# Reading a minibinder interface on a DUF6586 protein

The surface we are looking at belongs to a DUF6586 family protein from Thalassolituus, possibly just one domain of it. Our binder covers an exposed phenylalanine in a loop, the charged and polar side of the neighboring helix, and a stretch rich in proline, alanine and leucine farther along the chain.

Here is the target: MPPWLGQTNHKLYQARLVLDKARQCSDDAVLQDALETSALYLTHDAYISYLNELYELAGGSSMVSSLDEAMEQTRLIIGEMRELDSVRRDSFGWLATLLRQVEECRRPQQSKPRATEPAPAKLIALAAVSDNTERGEEIAGWRQSLSDLIDRQRENRQES

And here is the starting binder, with 75 residues and three helices: SVAGLSREQRKQILRLLFQAYRRGNPKREDAALMRAILDNPIDEKTDDEEYREMREEARRIVEAYEAHMRRQAAQ

Predicted structure:
């Protein structure tokens, strides 16, 4: 089994490289979207890889694919897992948003039903999802928050 | 203002807001609009299970957003 620590670091590095390239592609929206989606998935891969770092620390011997699985499969839920769970509970925090975005990107798009009694156009425009020209920077922020949390948890373990 | 919107118009608005939430693109205006819909109940005689479920989901989202904003202000 490859070292989970090295894979976590590698995935975070790959995500950063891809985000840097996405910034350079503002004149090709299709390519930029592909690069941003790739960075999103690489960041998620780093998160899953880090869960496996923690699962091994807690005595786990098999691969896990979610925080819930890691916490269910271990006899001792370590403090790092509890902190990740606490961070995830903020539905508008970076971790919950990252996870929700991954799930949304895997979902096929569906046609909108035609409304028989449309709401006022001003309210529809206010509520509608706009093209997100800040998507790359949002993903970069989630990646950085993940990296910072991982670095802090690793540092805390070394001090004990 | 949402006071004059029919139930179906409110459902339409909530569907758009849920899509914005799922895509990780919440705006302060989105939460405010959800709150406005929740705080202006429809005086209606017919139970609508779909609309009731949508309001419950909107409430969960709005409360999570407001809690998040309180944490941000405290930092």

Every structure we discuss, and every shift in binding, comes from computation rather than experiment. In each round, a script makes substitutions in the incumbent, our leading binder at that point, and we compare the result with it.

## From the target's F92 to the binder's N-terminus

Round 1 makes two substitutions, P to M at position 26 and R to K at position 71. The loop proline rests against the target's F92, and the helix 3 arginine forms a salt bridge with the target's D90. The variant is predicted to bind more tightly and becomes the incumbent. M26 still meets F92, while K71 only grazes D90. Perhaps the flexible methionine fits the ring well enough to outweigh the lost bridge, but we cannot separate the two effects.

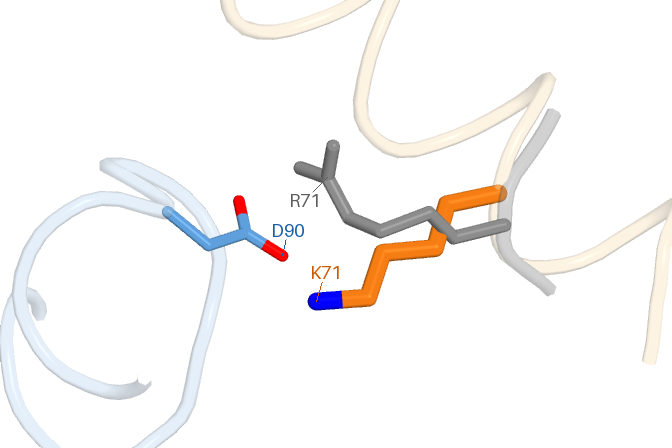
R to K at position 71 beside the target's D90, with the old side chain gray, the new one orange and target residues blue. Throughout, dashed lines are the polar contacts of just the one model drawn; the text counts only contacts that most of the models share.

Round 2 tries Q to A at position 12 and M to Q at position 26. The glutamine hydrogen-bonds to the backbone of the target's R114, and the methionine lies on the target's F92. Predicted affinity is far lower, and the model cannot place this binder reliably. Losing a hydrogen bond and making an aromatic ring's neighbor polar could both contribute.

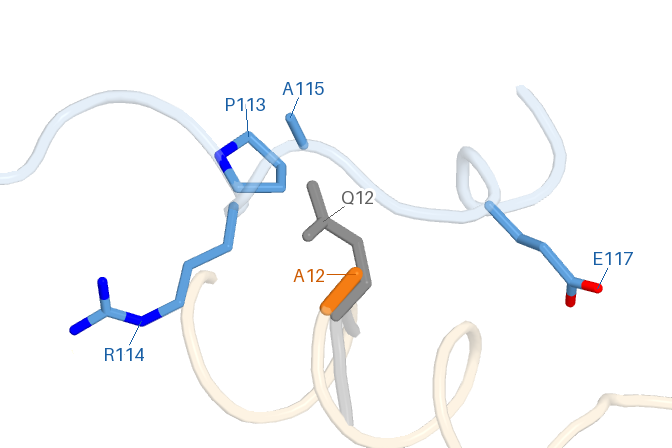
Q to A at position 12, near the target's R114 and A115.

In round 3 we have R to V at position 15, A to K at 20 and Y to L at 21. Only the tyrosine has lasting contacts, touching the target's F92 and hydrogen-bonding to its R100. We expect a weaker binder, with an uncertain position on the target. Leucine has neither the ring nor the hydroxyl, which makes it a plausible culprit, though not a proven one.

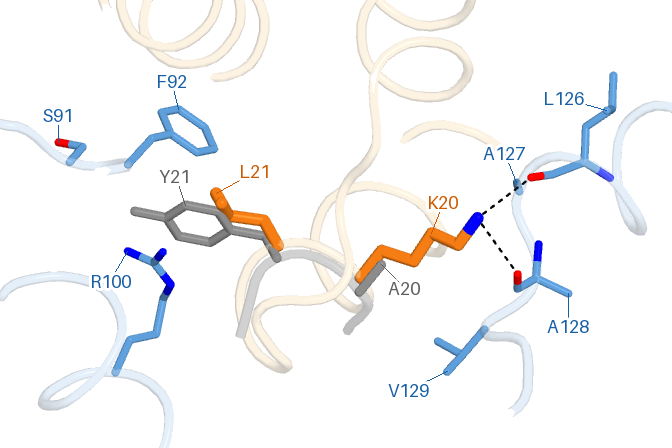
Y to L at position 21 and A to K at 20, with the target's F92, R100 and L126 to V129.

Round 4 brings L to I at position 5 and Y to R at 65. These residues lean on the target's P120 and F92, respectively. This binder is predicted to bind far more weakly, and no dependable arrangement emerges. I would suspect the arginine first, since it puts a charge into a largely nonpolar cluster.

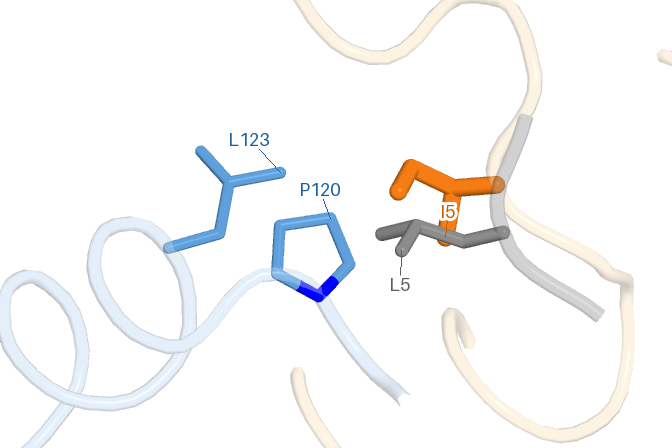
L to I at position 5, beside the target's P120 and L123.

## Helix 1 and its flanking loops

Round 5 combines L to H at position 17, N to L at 25 and M to Q at 26. The leucine has no regular partner, the asparagine bonds to the backbone of the target's S130 and touches its N132, and the methionine meets its F92. Predicted affinity is lower. H17 now reaches the target's A127, L25 touches V129 and N132, and Q26 stays on F92. The S130 bond is gone, as is the binder's R23 salt bridge to the target's E104. Glutamine may also suit F92 less well than methionine.

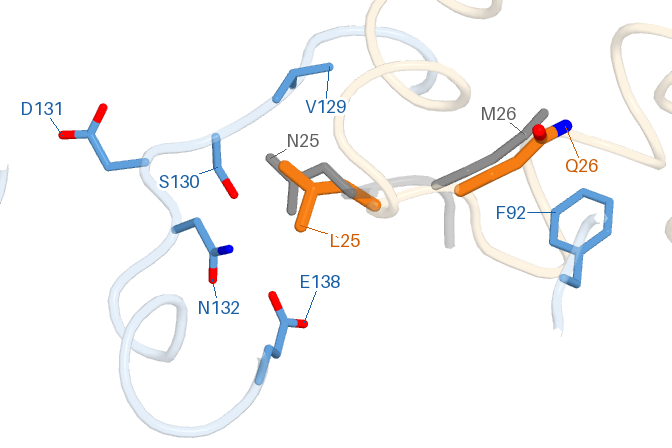
N to L at position 25 and M to Q at 26, with the target's F92, V129, S130 and N132.

For round 6, take Q to E at position 9, G to R at 24 and L to Y at 33. The glutamine touches the target's E117 and bonds to its P118 backbone. The glycine brushes the target's T97, Q101 and E138, and the leucine has no consistent contact. The variant is expected to be a much weaker binder, and its placement is unresolved. Glutamate might be repelled by E117, or arginine might not fit where glycine sat.

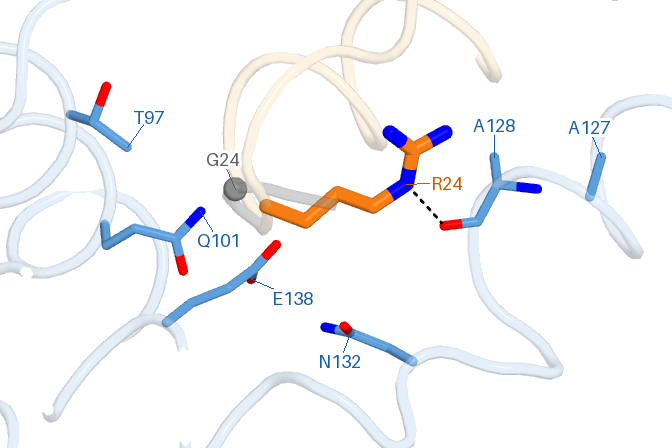
G to R at position 24, among the target's T97, Q101 and E138.

Round 7 introduces two lysines, L to K at position 5 and Q to K at 19. The leucine rests on the target's P120, while the glutamine has no stable partner. The prediction is that it binds more weakly. The binder's K5 merely skims the target's K122, and K19 finds nothing. Giving up a nonpolar contact for a charge near another lysine is the likely cost.

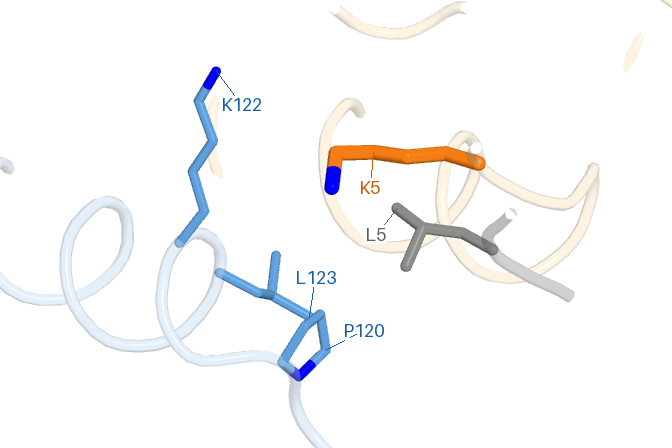
L to K at position 5, near the target's P120, K122 and L123.

Round 8 changes Y to R at position 21 and R to M at 22. The tyrosine spans the target's F92 and R100. The arginine bonds to the target's Q101 and forms a salt bridge with its E104, though close to its positive R107. Predicted affinity is much lower, and the model settles on no trustworthy complex. A positive charge facing R100 is probably a poor replacement for tyrosine, and methionine cannot keep the bridge.

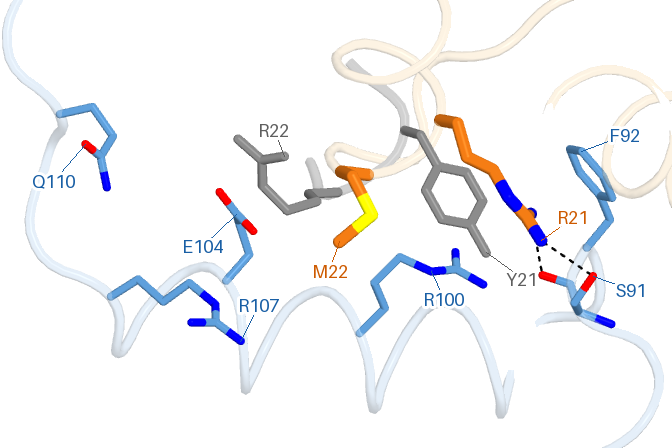
Y to R at position 21 and R to M at 22, with the target's F92, R100, E104 and R107.

## Around the target's F92, L126 and V129

Round 9 makes M to F at position 26, D to Q at 30 and K to R at 71. The methionine sits on the target's F92, while the aspartate and lysine make only glancing contact with its L126 and D90. This design is expected to be a much stronger binder and takes over as incumbent. F26 sets a ring against F92, Q30 hydrogen-bonds to the L126 backbone, and R71 restores the D90 salt bridge. The binder's Q12 and I13 also regain contact with the target's A119. All three substitutions make chemical sense, so none gets sole credit.

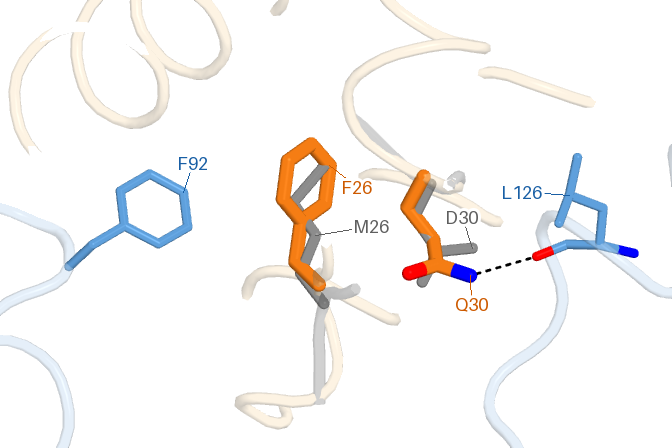
M to F at position 26 and D to Q at 30, with the target's F92 and L126.

Round 10 tests N to F at position 25 and L to I at 33. The asparagine hydrogen-bonds to the target's S130, and the leucine touches its L126. Predicted affinity is about the same, so the incumbent stays. F25 lies against the target's V129 and N132, and I33 reaches L123 as well as L126. The added nonpolar contact may simply offset the lost bond.

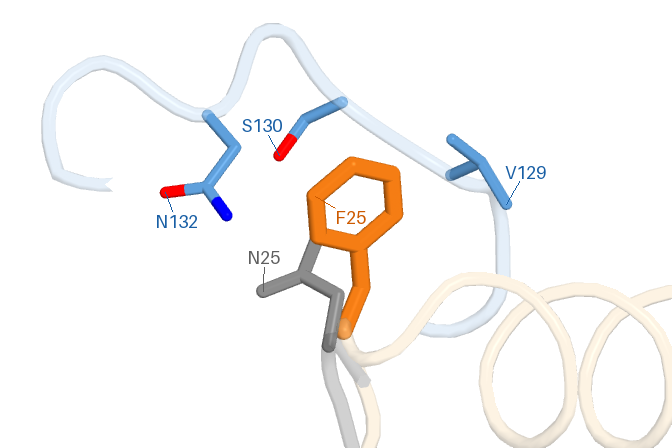
N to F at position 25, with the target's V129, S130 and N132.

In round 11 it is R to K at position 22 and F to L at 26, residues that engage the target's Q101 and E104, and its F92, respectively. The variant is predicted to bind about as tightly and is not adopted. K22 keeps the Q101 bond but loses both the E104 bridge and the closeness to the target's R107. L26 still covers F92, and the binder's Q30 gains backbone bonds to the target's A127 and A128. Apparently position 26 need not be aromatic.

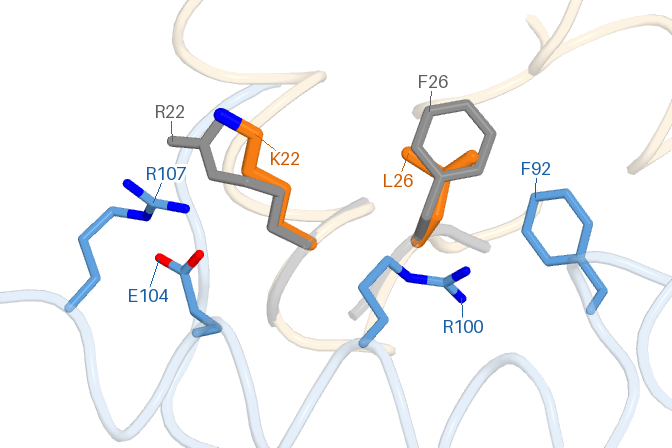
R to K at position 22 and F to L at 26, with the target's F92, E104 and R107.

## Along helices 1 and 3

Round 12 has Q to N at position 12, L to I at 16 and Y to H at 65. The glutamine bonds to the target's A119 backbone and touches its I124, the leucine meets its I124 and A127, and the tyrosine its F92. We get a lower predicted affinity. Most contacts survive, but the binder's N12 and I13 no longer reach I124. That, or the smaller, more polar ring at 65, may be responsible.

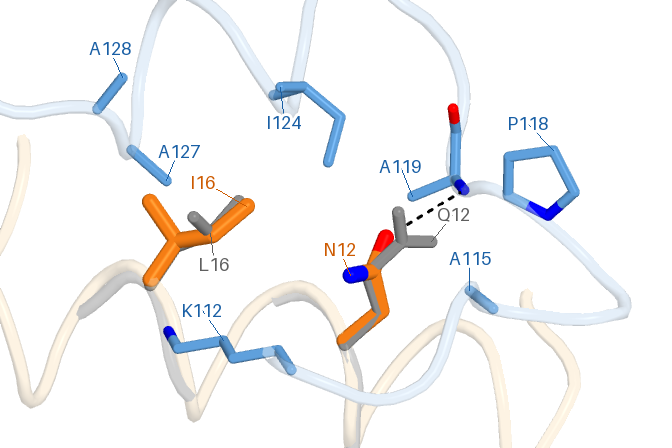
Q to N at position 12 and L to I at 16, with the target's A119, I124 and A127.

Round 13 enlarges three side chains: L to F at position 16, F to Y at 26 and A to V at 64. The first contacts the target's I124 and A127, and the others flank its F92. The result is predicted to bind much more weakly. All three keep their partners, and F16 adds the target's A128, yet the binder's I13 loses I124 and its R23 loses the target's E104. Extra bulk may be nudging the binder out of position.

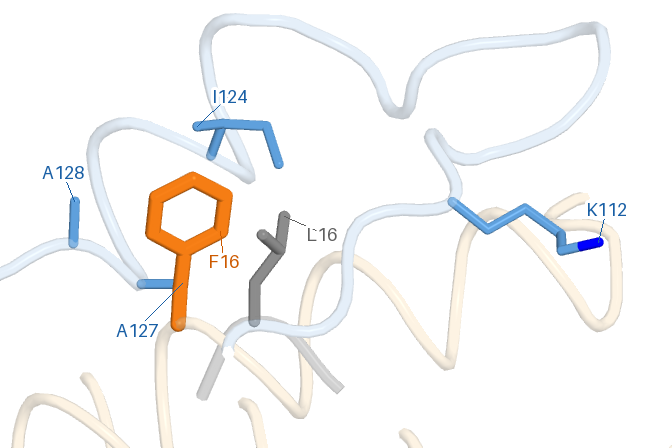
L to F at position 16, beside the target's I124, A127 and A128.

Round 14 pairs Q to S at position 9 with Q to R at 19. The first glutamine touches the target's E117 and A119 and bonds to its P118, while the second touches its V129. Predicted affinity hardly moves, and we keep the incumbent. S9 scarcely reaches P118, and R19 has no lasting partner. The contacts do not explain why these losses cost so little.

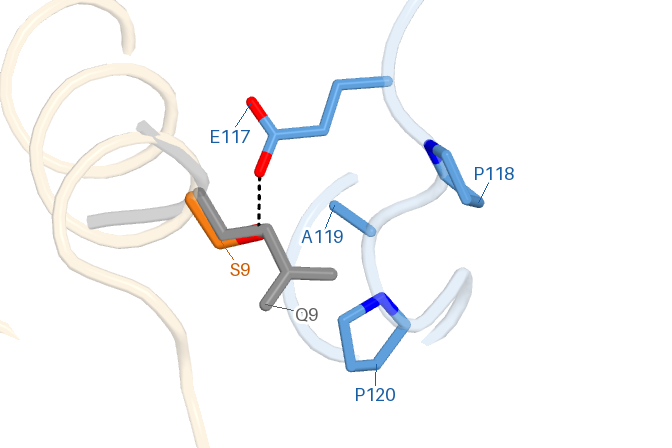
Q to S at position 9, beside the target's E117 to P120.

Round 15 makes I to N at position 61 and Y to R at 65, both residues that press against the target's F92. This one is expected to be a far weaker binder. R65 still touches the ring, but N61 has almost withdrawn. Hydrogen bonds from the binder's Y21 side chain and Q30 to the target's R100 and L126 also disappear. Making the F92 pocket polar probably unsettles its surroundings too.

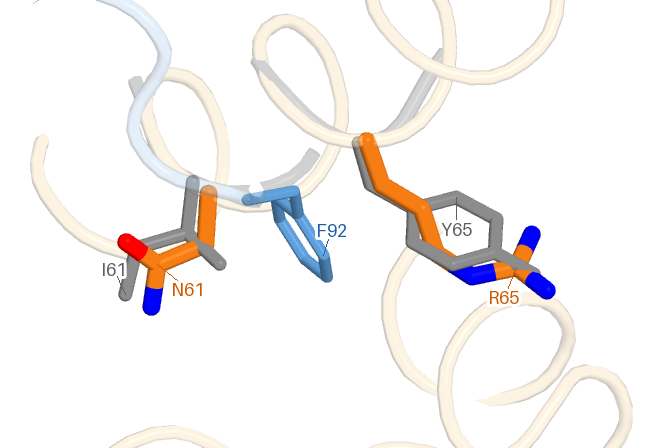
Y to R at position 65 and I to N at 61, around the target's F92.

Round 16 substitutes L to F at position 5, S to H at 6 and H to M at 68. The leucine contacts the target's P120 and L123, the serine grazes its E117, and the histidine bonds to its D90 while touching F92. Predicted affinity falls sharply, with no reliable structure to inspect. Methionine cannot replace the histidine's hydrogen bond, and the larger N-terminal residues may not fit.

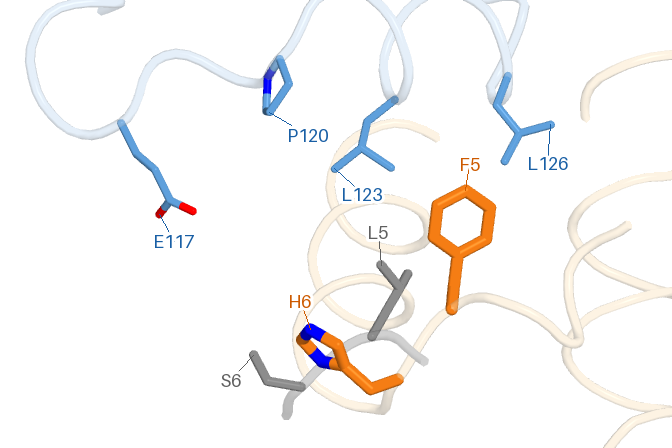
L to F at position 5 and S to H at 6, with the target's E117, P120 and L123.

## Facing the target's E104

Round 17 tries Q to L at position 19 and R to L at 23. Both old residues touch the target's V129, and the arginine also bonds to its Q101 and Q109 and bridges to its E104. Predicted affinity is essentially unchanged, and the incumbent remains. L19 has no regular contact, and L23 keeps only its backbone bond to Q101. So the salt bridge seems dispensable, perhaps because water competes for those charges.

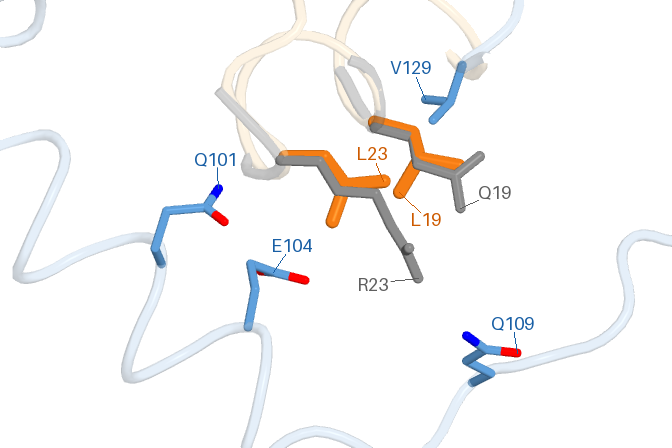
R to L at position 23 and Q to L at 19, with the target's Q101, E104, Q109 and V129.

Round 18 brings R to K at position 22, R to E at 23 and E to D at 29. Both arginines bond to the target's Q101 and bridge to its E104, and the glutamate touches its L126. The variant is predicted to bind more tightly and becomes the incumbent. The backbone bonds to Q101 persist and D29 stays on L126, but both bridges vanish, and E23 sits near the equally negative E104. The binder's Q19 gains a hydrogen bond to E104, its S6 one to the target's E117, and its L16 reaches the target's A128. Those gains may help, but the contacts do not fully explain the result.

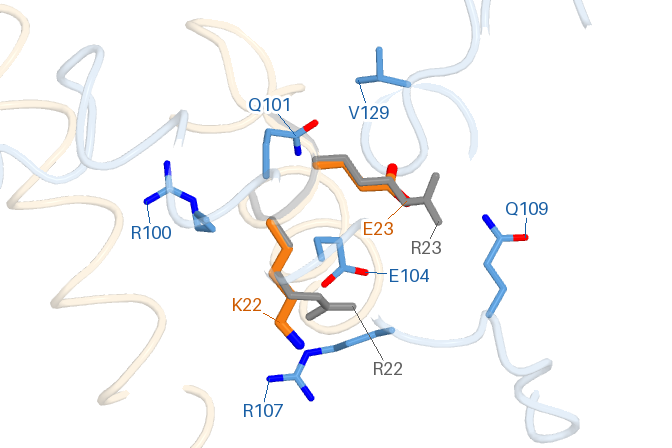
R to E at position 23 and R to K at 22, with the target's Q101, E104 and R107.

## What this surface asks of a binder

The round 18 design is our best overall. It carries K22, E23, F26, D29 and Q30 as its differences from the start, has a confidently modelled interface, and is expected to be a far stronger binder than the original.

Its sequence is: SVAGLSREQRKQILRLLFQAYKEGNFKRDQAALMRAILDNPIDEKTDDEEYREMREEARRIVEAYEAHMRRQAAQ

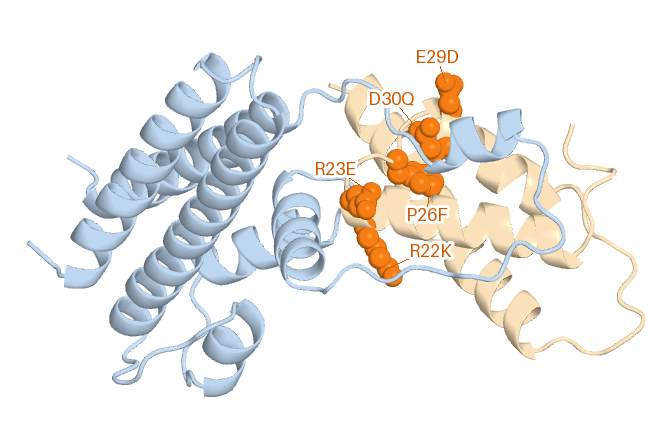
The final complex, with the target pale blue, the binder pale orange and side chains that differ from the start as orange spheres.

The predictions favor a snug, largely nonpolar pocket around the target's F92, built from the binder's Y21, I61, A64 and Y65, with phenylalanine or leucine at 26. At its rim, they favor a tyrosine at 21 that bonds to the target's R100, with histidine at 68 and arginine at 71 facing its D90.

Along the target's P120 to A128, they favor aliphatic side chains at binder positions 5, 13 and 16, and glutamines at 12 and 30 that reach the target's backbone. Binder positions 19, 23 and 25 look more tolerant. At 22 and 23, the backbone bonds to the target's Q101 persist while salt bridges to its E104 appear optional.

Since substitutions always came in groups, the cautions are inferences. The predictions argue against replacing the binder's Y21 or L5, putting more polar or charged residues at 26, 61 or 65, and adding bulk together at 16, 26 and 64.